The target was histone deacetylase complex subunit SAP18, from Chlorella.

Target sequence: MGPPLDPPDRLRSGVVAVVKEPAIDREKVCPLLLRVFPRLGAHHQLEDFARRGDEPKDEVQIYTWMDATLRELCDLVKEVQPAARRPMARLSFAFVYPDRRGKNVMRQVGLVHSTRLGEDDSKSLKQLNFQTGDFLSVAIY

Starting minibinder sequence: NYEEANKKQIRKNIKDLVKQDLDIAVKFYFFLSPKFRKLFIDEMEKLKKSSDPSTAKKIKQLIETIKKKEAQ

Backbone model:
Amino acid sequence: MGPPLDPPDRLRSGVVAVVKEPAIDREKVCPLLLRVFPRLGAHHQLEDFARRGDEPKDEVQIYTWMDATLRELCDLVKEVQPAARRPMARLSFAFVYPDRRGKNVMRQVGLVHSTRLGEDDSKSLKQLNFQTGDFLSVAIY
Amino acid sequence: NYEEANKKQIRKNIKDLVKQDLDIAVKFYFFLSPKFRKLFIDEMEKLKKSSDPSTAKKIKQLIETIKKKEAQ
């Protein structure tokens, strides 16, 4: 067994090698609820998430697991968002969550083409450090 | 160890969902398989006993809503 490789990270100095994550057994693992907020042409503004209960009304609820990739999430969004099914459409994914002060921040985590392969396709919620309770913002271009 | 991981995930789901929206928590429960519904109920009862009064009240409301809908 060779030395362990550094885990993939968003922006790290030095050499990063991608390590294949073990798939989870979805039959034995309880799913999580992913609250998704799609918008045409831009992400929702952070102010749209400021008040609990007043989140954007065009929310999509996806039940999934931590091993879900951005490609899989793109495909799920395409099931309910016609704009995402356009062959040239691109989906920008971001997490929205409170920082240590309780102020919402948005962290862009990847871009997936509707029909083309892309380098972010294989990034999973686990690899991206998704936490249950985070919102998923999706800008459809 | 799936059992402990599932309990932790369900506890986090319950806490987060009852703070956000009770109706979403109810929908999530009914999405679950019967196996995970049973675990969800067990963890709601534990959390009701161990949480602060505000959270416990919301969990109590969730339990009552689920029982009412299951009786239909």

Every structure and outcome described here came from computation, and no binding was measured.

## Step 1: F36V

F36V was computed to be neutral. In the binder's third helix, F36 had rested against the target's V29 and C30. The smaller valine kept C30 and exchanged V29 for K28, while small gains and losses appeared elsewhere. A modest hydrophobic side chain apparently served as well as a ring. The starting design remained the current lead.

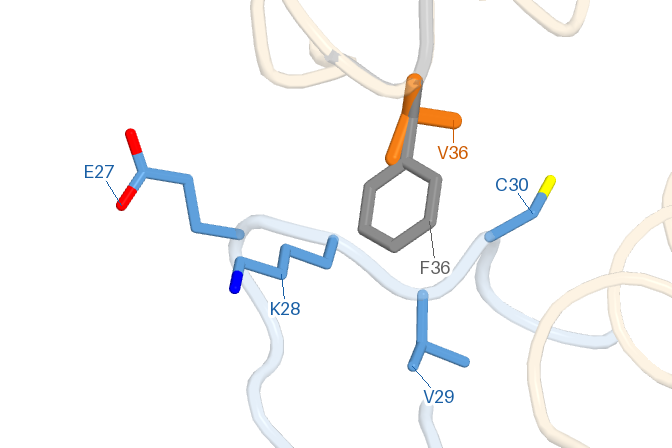
F36V near the target's E27, K28, V29 and C30, with the old binder overlaid on the new pose, the old side chain gray, the new one orange and target residues blue. In every panel, a dashed line is a polar contact in that particular model; the description keeps to bonds found in a majority of the models.

## Step 2: Q9K

Q9K was computed to be unfavorable and was dropped. Q9, in the binder's first helix, had made a hydrogen bond to the target's T132. With lysine there, the binder could not be placed reliably. A longer, charged side chain may have been a poor substitute for the neutral amide.

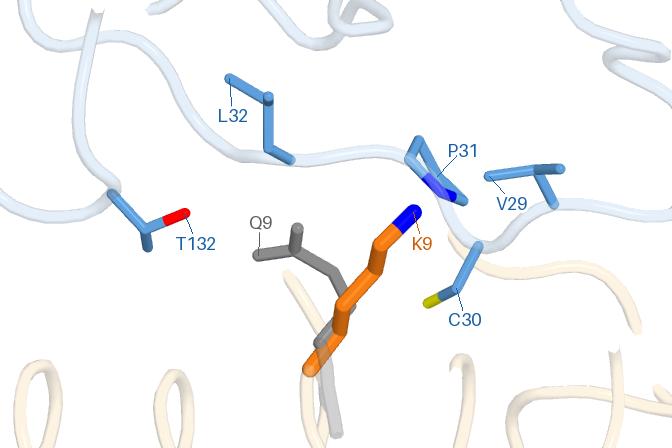
Q9K beside the target's V29, C30, P31, L32 and T132.

## Step 3: N6Q

The computed effect of N6Q was unfavorable, so asparagine stayed. From the first helix, the binder's N6 had hydrogen-bonded to the target backbone at K28 and C30 and nestled against V29 and C30. Glutamine offers the same amide on a longer stem, yet its binding arrangement was uncertain. Backbone partners have little freedom to move, so exact reach probably mattered.

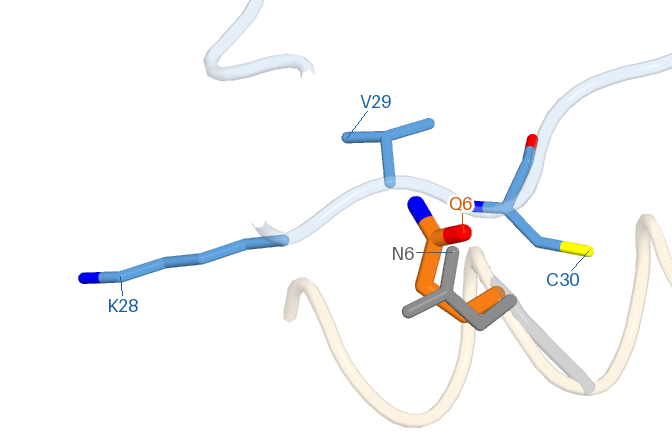
N6Q overlaid on the earlier design's pose, with the target's K28, V29 and C30.

## Step 4: N6D

N6D was also computed to be unfavorable and was discarded. Again no dependable placement emerged. Aspartate is about the size of asparagine, but it is charged and cannot donate a side-chain hydrogen bond. Together with N6Q, this suggested that the target backbone at K28 and C30 called for both the length and the chemistry of asparagine.

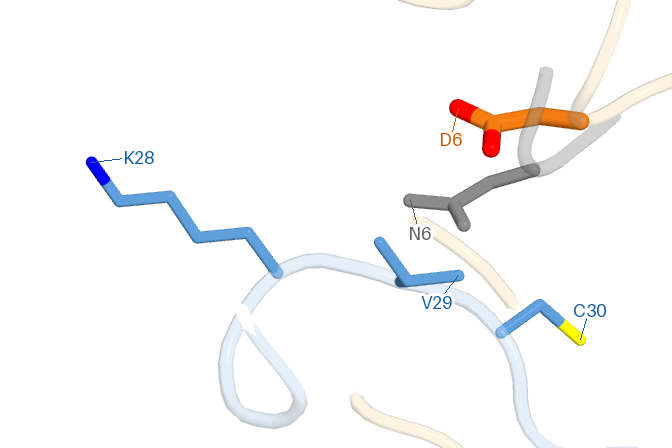
N6D with the target's K28, V29 and C30.

## Step 5: K35Q

K35Q made essentially no computed difference and was not kept. The binder's K35, in the third helix, had only grazed the target's E27 and K28, and glutamine only grazed E27. The binder's N13 gained a hydrogen bond to the backbone of target P31, without evident benefit. The charge at this peripheral position seemed dispensable.

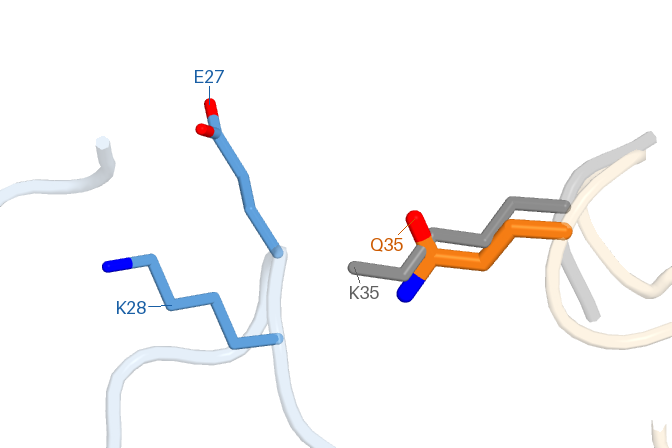
K35Q near the target's E27 and K28.

## Step 6: K27L

K27L was computed to be unfavorable, leaving the current lead unchanged. K27, in the binder's second helix, had made only glancing contact with the target's Q61 and Y63, yet the leucine variant had no trustworthy docked structure. Such light contacts did not explain the result.

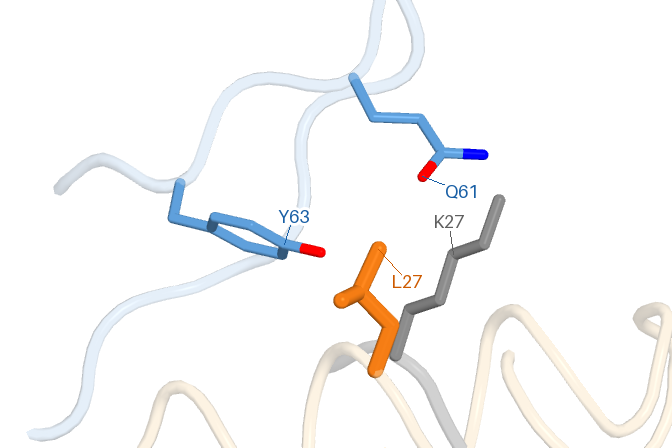
K27L near the target's Q61 and Y63.

## Step 7: Q20L

Q20L was computed to be favorable and became the current lead. In the loop after the binder's first helix, Q20 had hydrogen-bonded to the target's R35, and leucine lay against that arginine instead. Arginine has a hydrocarbon stem that can accept nonpolar contact, whereas an exposed hydrogen bond competes with water and may be worth little. The binder's N13 also bonded to the backbone of target P31, although that bond had brought no gain in step 5.

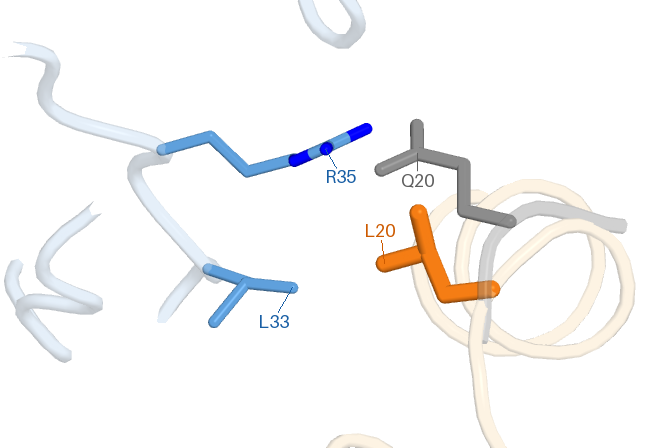
Q20L with the target's L33 and R35, the old binder overlaid on the new pose.

## Step 8: Y2L

Y2L, too, was computed to be favorable, and it joined Q20L in the current lead. Near the start of the first helix, the binder's Y2 had leaned on the target's K28 and V29, while leucine kept only K28. Elsewhere, binder F31 reached target W65, and binder L20 eased away from target R35. Leucine may have suited the hydrocarbon part of the lysine, though the shifts elsewhere left the cause unclear.

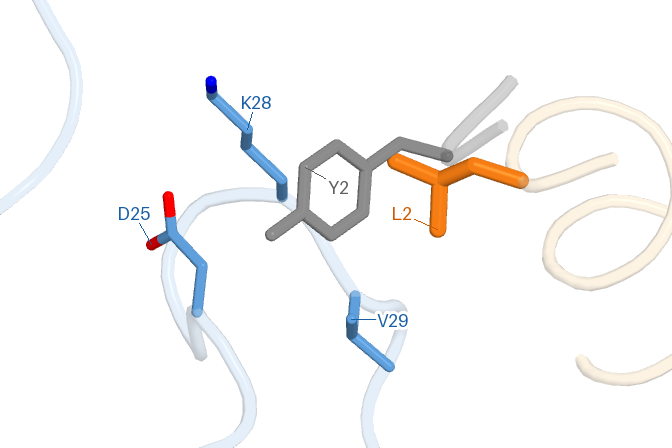
Y2L beside the target's D25, K28 and V29.

## Step 9: K12H

K12H came out neutral in the computation and was not adopted. In the binder's first helix, both lysine and histidine rested on the target's T132. Histidine added a hydrogen bond to the backbone of target G133, but binder F28 lost contact with target P31. The gain and loss may have offset each other.

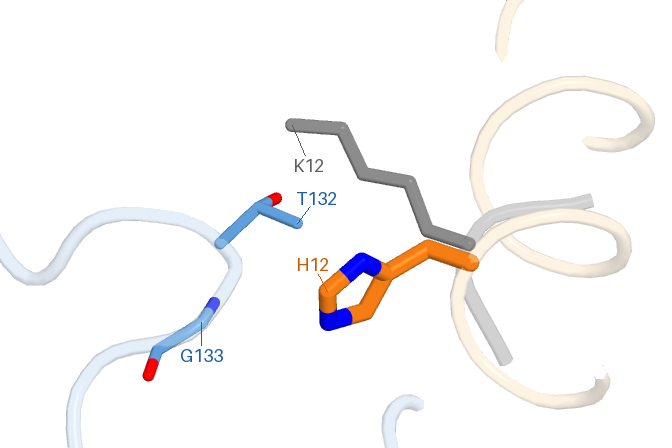
K12H with the target's T132 and G133.

## Step 10: Q9E

Q9E was computed to be unfavorable, and glutamine was retained. In the current lead, the binder's Q9 bonded to the target's T132 and also lay against C30 and L32. Glutamate preserved the bond but gave up the nonpolar contacts. Other contacts shuffled too, with binder N6 no longer resting on target C30. Since lysine had also fared poorly, this partly hydrophobic spot seemed to prefer an uncharged polar side chain.

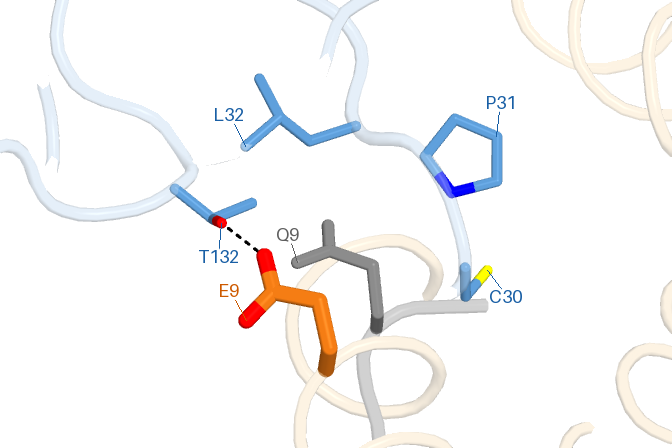
Q9E among the target's C30, P31, L32 and T132.

## Step 11: L20I

For L20I the computed outcome was unfavorable, and leucine stayed. By now the binder's L20 merely brushed the target's L33, R35 and E59. Isoleucine made fuller contact with R35, but the bond from binder Q9 to target T132 disappeared. Branching close to the backbone may have shifted the binder's loop. Contact with R35 alone evidently did not account for the advantage of leucine.

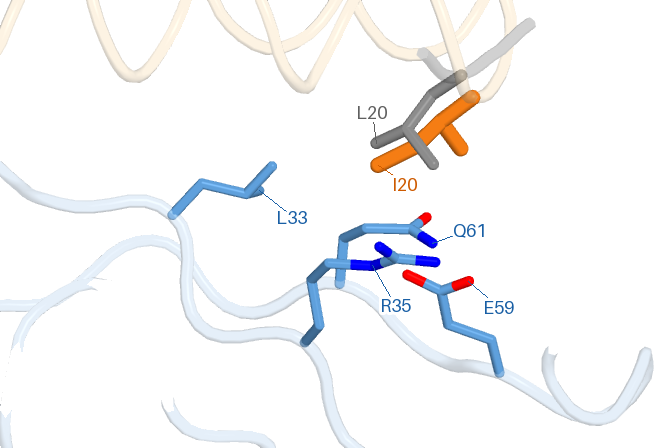
L20I near the target's L33, R35, E59 and Q61.

## Step 12: N6Y

N6Y was computed to be strongly unfavorable and was set aside. The binder's N6 had still been bonding to the target backbone at K28 and C30, and with tyrosine no convincing complex was predicted. A bulky ring probably could neither fit the space nor reproduce those bonds. Every replacement tried for this asparagine had now done worse.

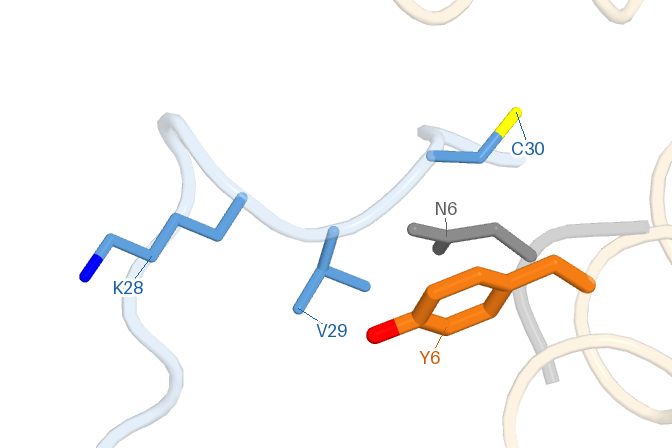
N6Y with the target's K28, V29 and C30.

## Step 13: F28Y

The computation found F28Y unfavorable, so phenylalanine remained. From the second helix, the binder's F28 had sat against the target's P31, L33 and Y63. Tyrosine added a hydrogen bond to the P31 backbone and stayed against P31 and Y63, but lost L33. Binder Q9 also lost its bond to target T132. Accommodating a hydroxyl in this hydrophobic patch probably cost more than the new bond returned.

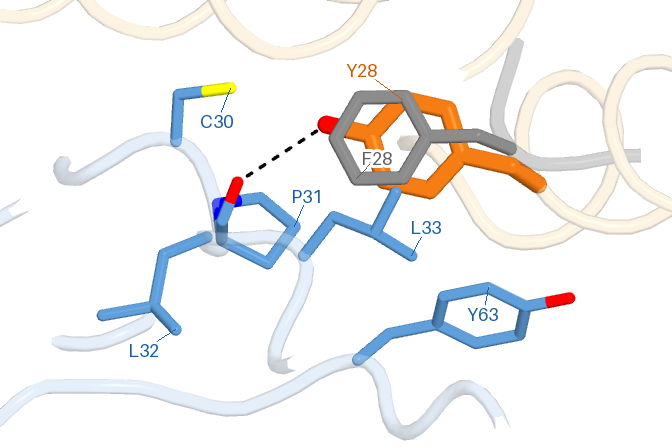
F28Y among the target's C30, P31, L32, L33 and Y63.

## Step 14: L2T

L2T was computed to be unfavorable and went no further. The binder's L2 had rested on the target's K28, which the shorter, more polar threonine scarcely reached. Binder F28 also slipped off target L33. Position 2 seemed to need enough nonpolar length to meet the lysine.

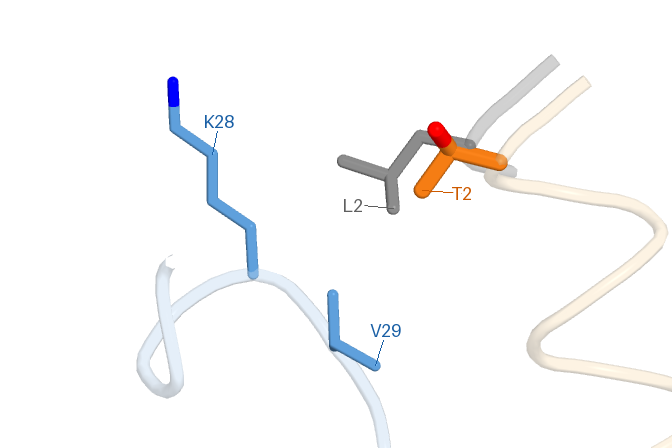
L2T near the target's K28 and V29.

## Step 15: I10M

I10M was computed to be favorable and entered the current lead alongside Y2L and Q20L. In the binder's first helix, isoleucine and methionine both lay against the target's C30, and the only change elsewhere was that binder F28 lost target L33. These contacts did not explain the gain. The flexible, unbranched methionine may have fitted the cysteine more closely or suited the helix better.

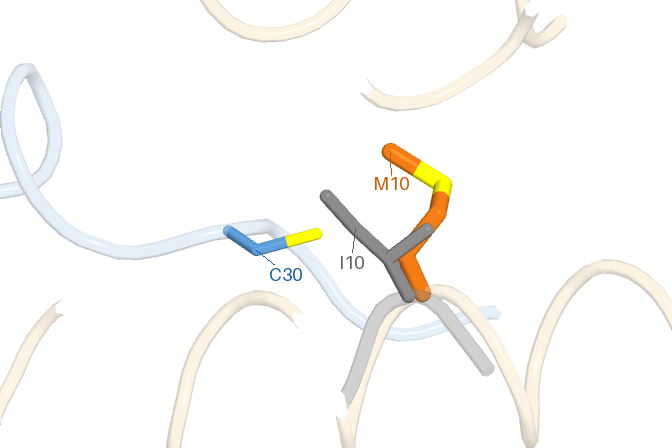
I10M beside the target's C30.

## Step 16: L2I

L2I left the computed outcome about the same, and leucine was kept. Isoleucine maintained the contact with the target's K28, while binder F36 gained one with target P31. Given the results for tyrosine and threonine, a medium-sized aliphatic side chain seemed to matter more than its branching.

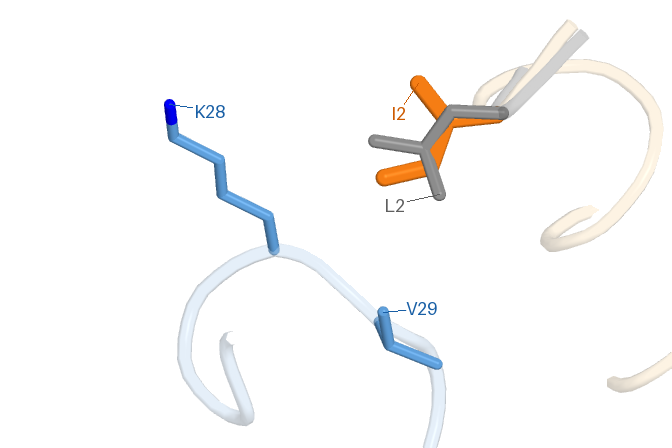
L2I near the target's K28 and V29.

## Step 17: M10Y

M10Y proved strongly unfavorable in the computation and was abandoned. The binder's M10 had rested on the target's C30, but the tyrosine variant could not be positioned with any certainty. A site that accepted isoleucine and methionine probably lacked room for a rigid ring with a polar tip.

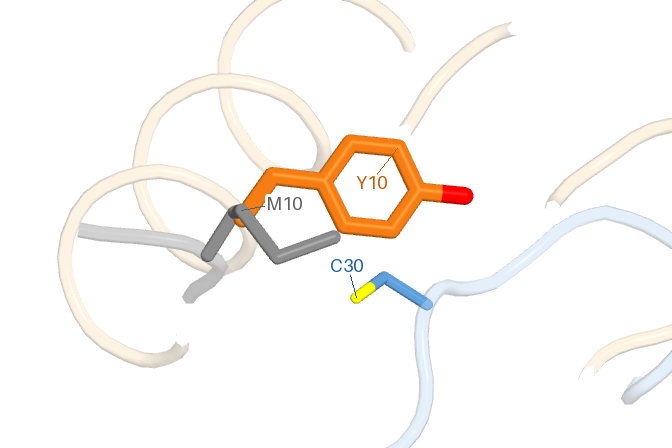
M10Y beside the target's C30.

## Step 18: D16Q

D16Q was computed to be favorable and was carried into the current lead. In the binder's first helix, D16 had skimmed the target's L33 and R35. Glutamine also made only light contact, extending to T132 and G133. The clearer changes lay elsewhere: binder K19 settled against target R52, and binder F28 regained target L32 and L33. Meanwhile, binder Q9 lost target L32, and binder N13 and L17 lost contacts with target L33. Removing a charge beside a hydrophobic patch, or using a better helix former, may have helped, but the contacts did not single out a cause.

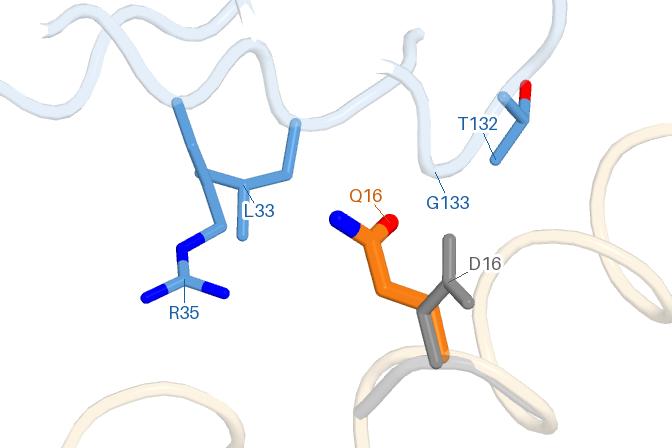
D16Q with the target's L33, R35, T132 and G133, the old binder overlaid on the new pose.

## The final design and what the target wants

The best design overall carried Y2L/I10M/D16Q/Q20L. It was computed to be far more favorable than the start, and its interface was predicted with confidence.

Final sequence: NLEEANKKQMRKNIKQLVKLDLDIAVKFYFFLSPKFRKLFIDEMEKLKKSSDPSTAKKIKQLIETIKKKEAQ

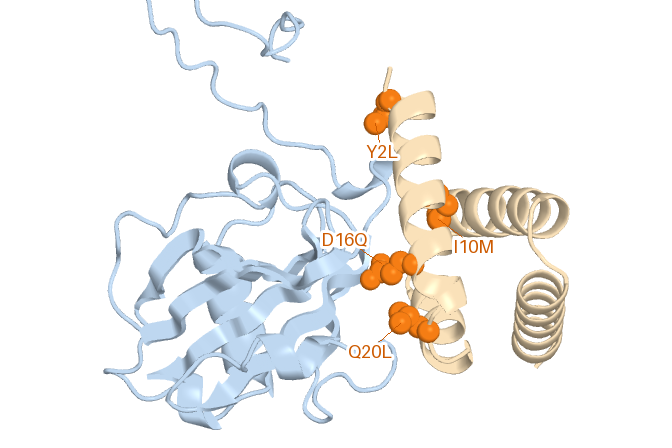
The whole final complex, with the target pale blue, the binder pale orange and the side chains that differ from the start shown as orange spheres.

The predictions favored a binder that gripped the target's K28 to L33 stretch with precise hydrogen bonds surrounded by nonpolar contact. Binder position 6 needed asparagine, which bonded to the target backbone at K28 and C30. Position 9 did best with neutral glutamine, bonded to target T132. Binder N13 added a bond to the backbone of target P31, though it was never varied.

The hydrophobic center was binder F28, against the target's P31, L32, L33 and Y63. It was supported by the untested binder residues I24, F31 and L32, which between them reached the target's P31, Q61, Y63 and W65. The predictions preferred flexible methionine at binder position 10 against target C30, leucine or isoleucine at position 2 against target K28, leucine at position 20 near target R35, and glutamine over aspartate at position 16. Binder positions 12, 35 and 36 each tolerated the one alternative tried.

The predictions disfavored replacing the binder's N6, placing either charge at position 9, and putting tyrosine at position 10 or 28. They also argued against threonine at position 2, isoleucine at position 20 and, for unclear reasons, leucine in place of K27. An added hydrogen bond was no guarantee of a better design, and the computed gains came from modest changes around the conserved N6, Q9 and F28 of the binder.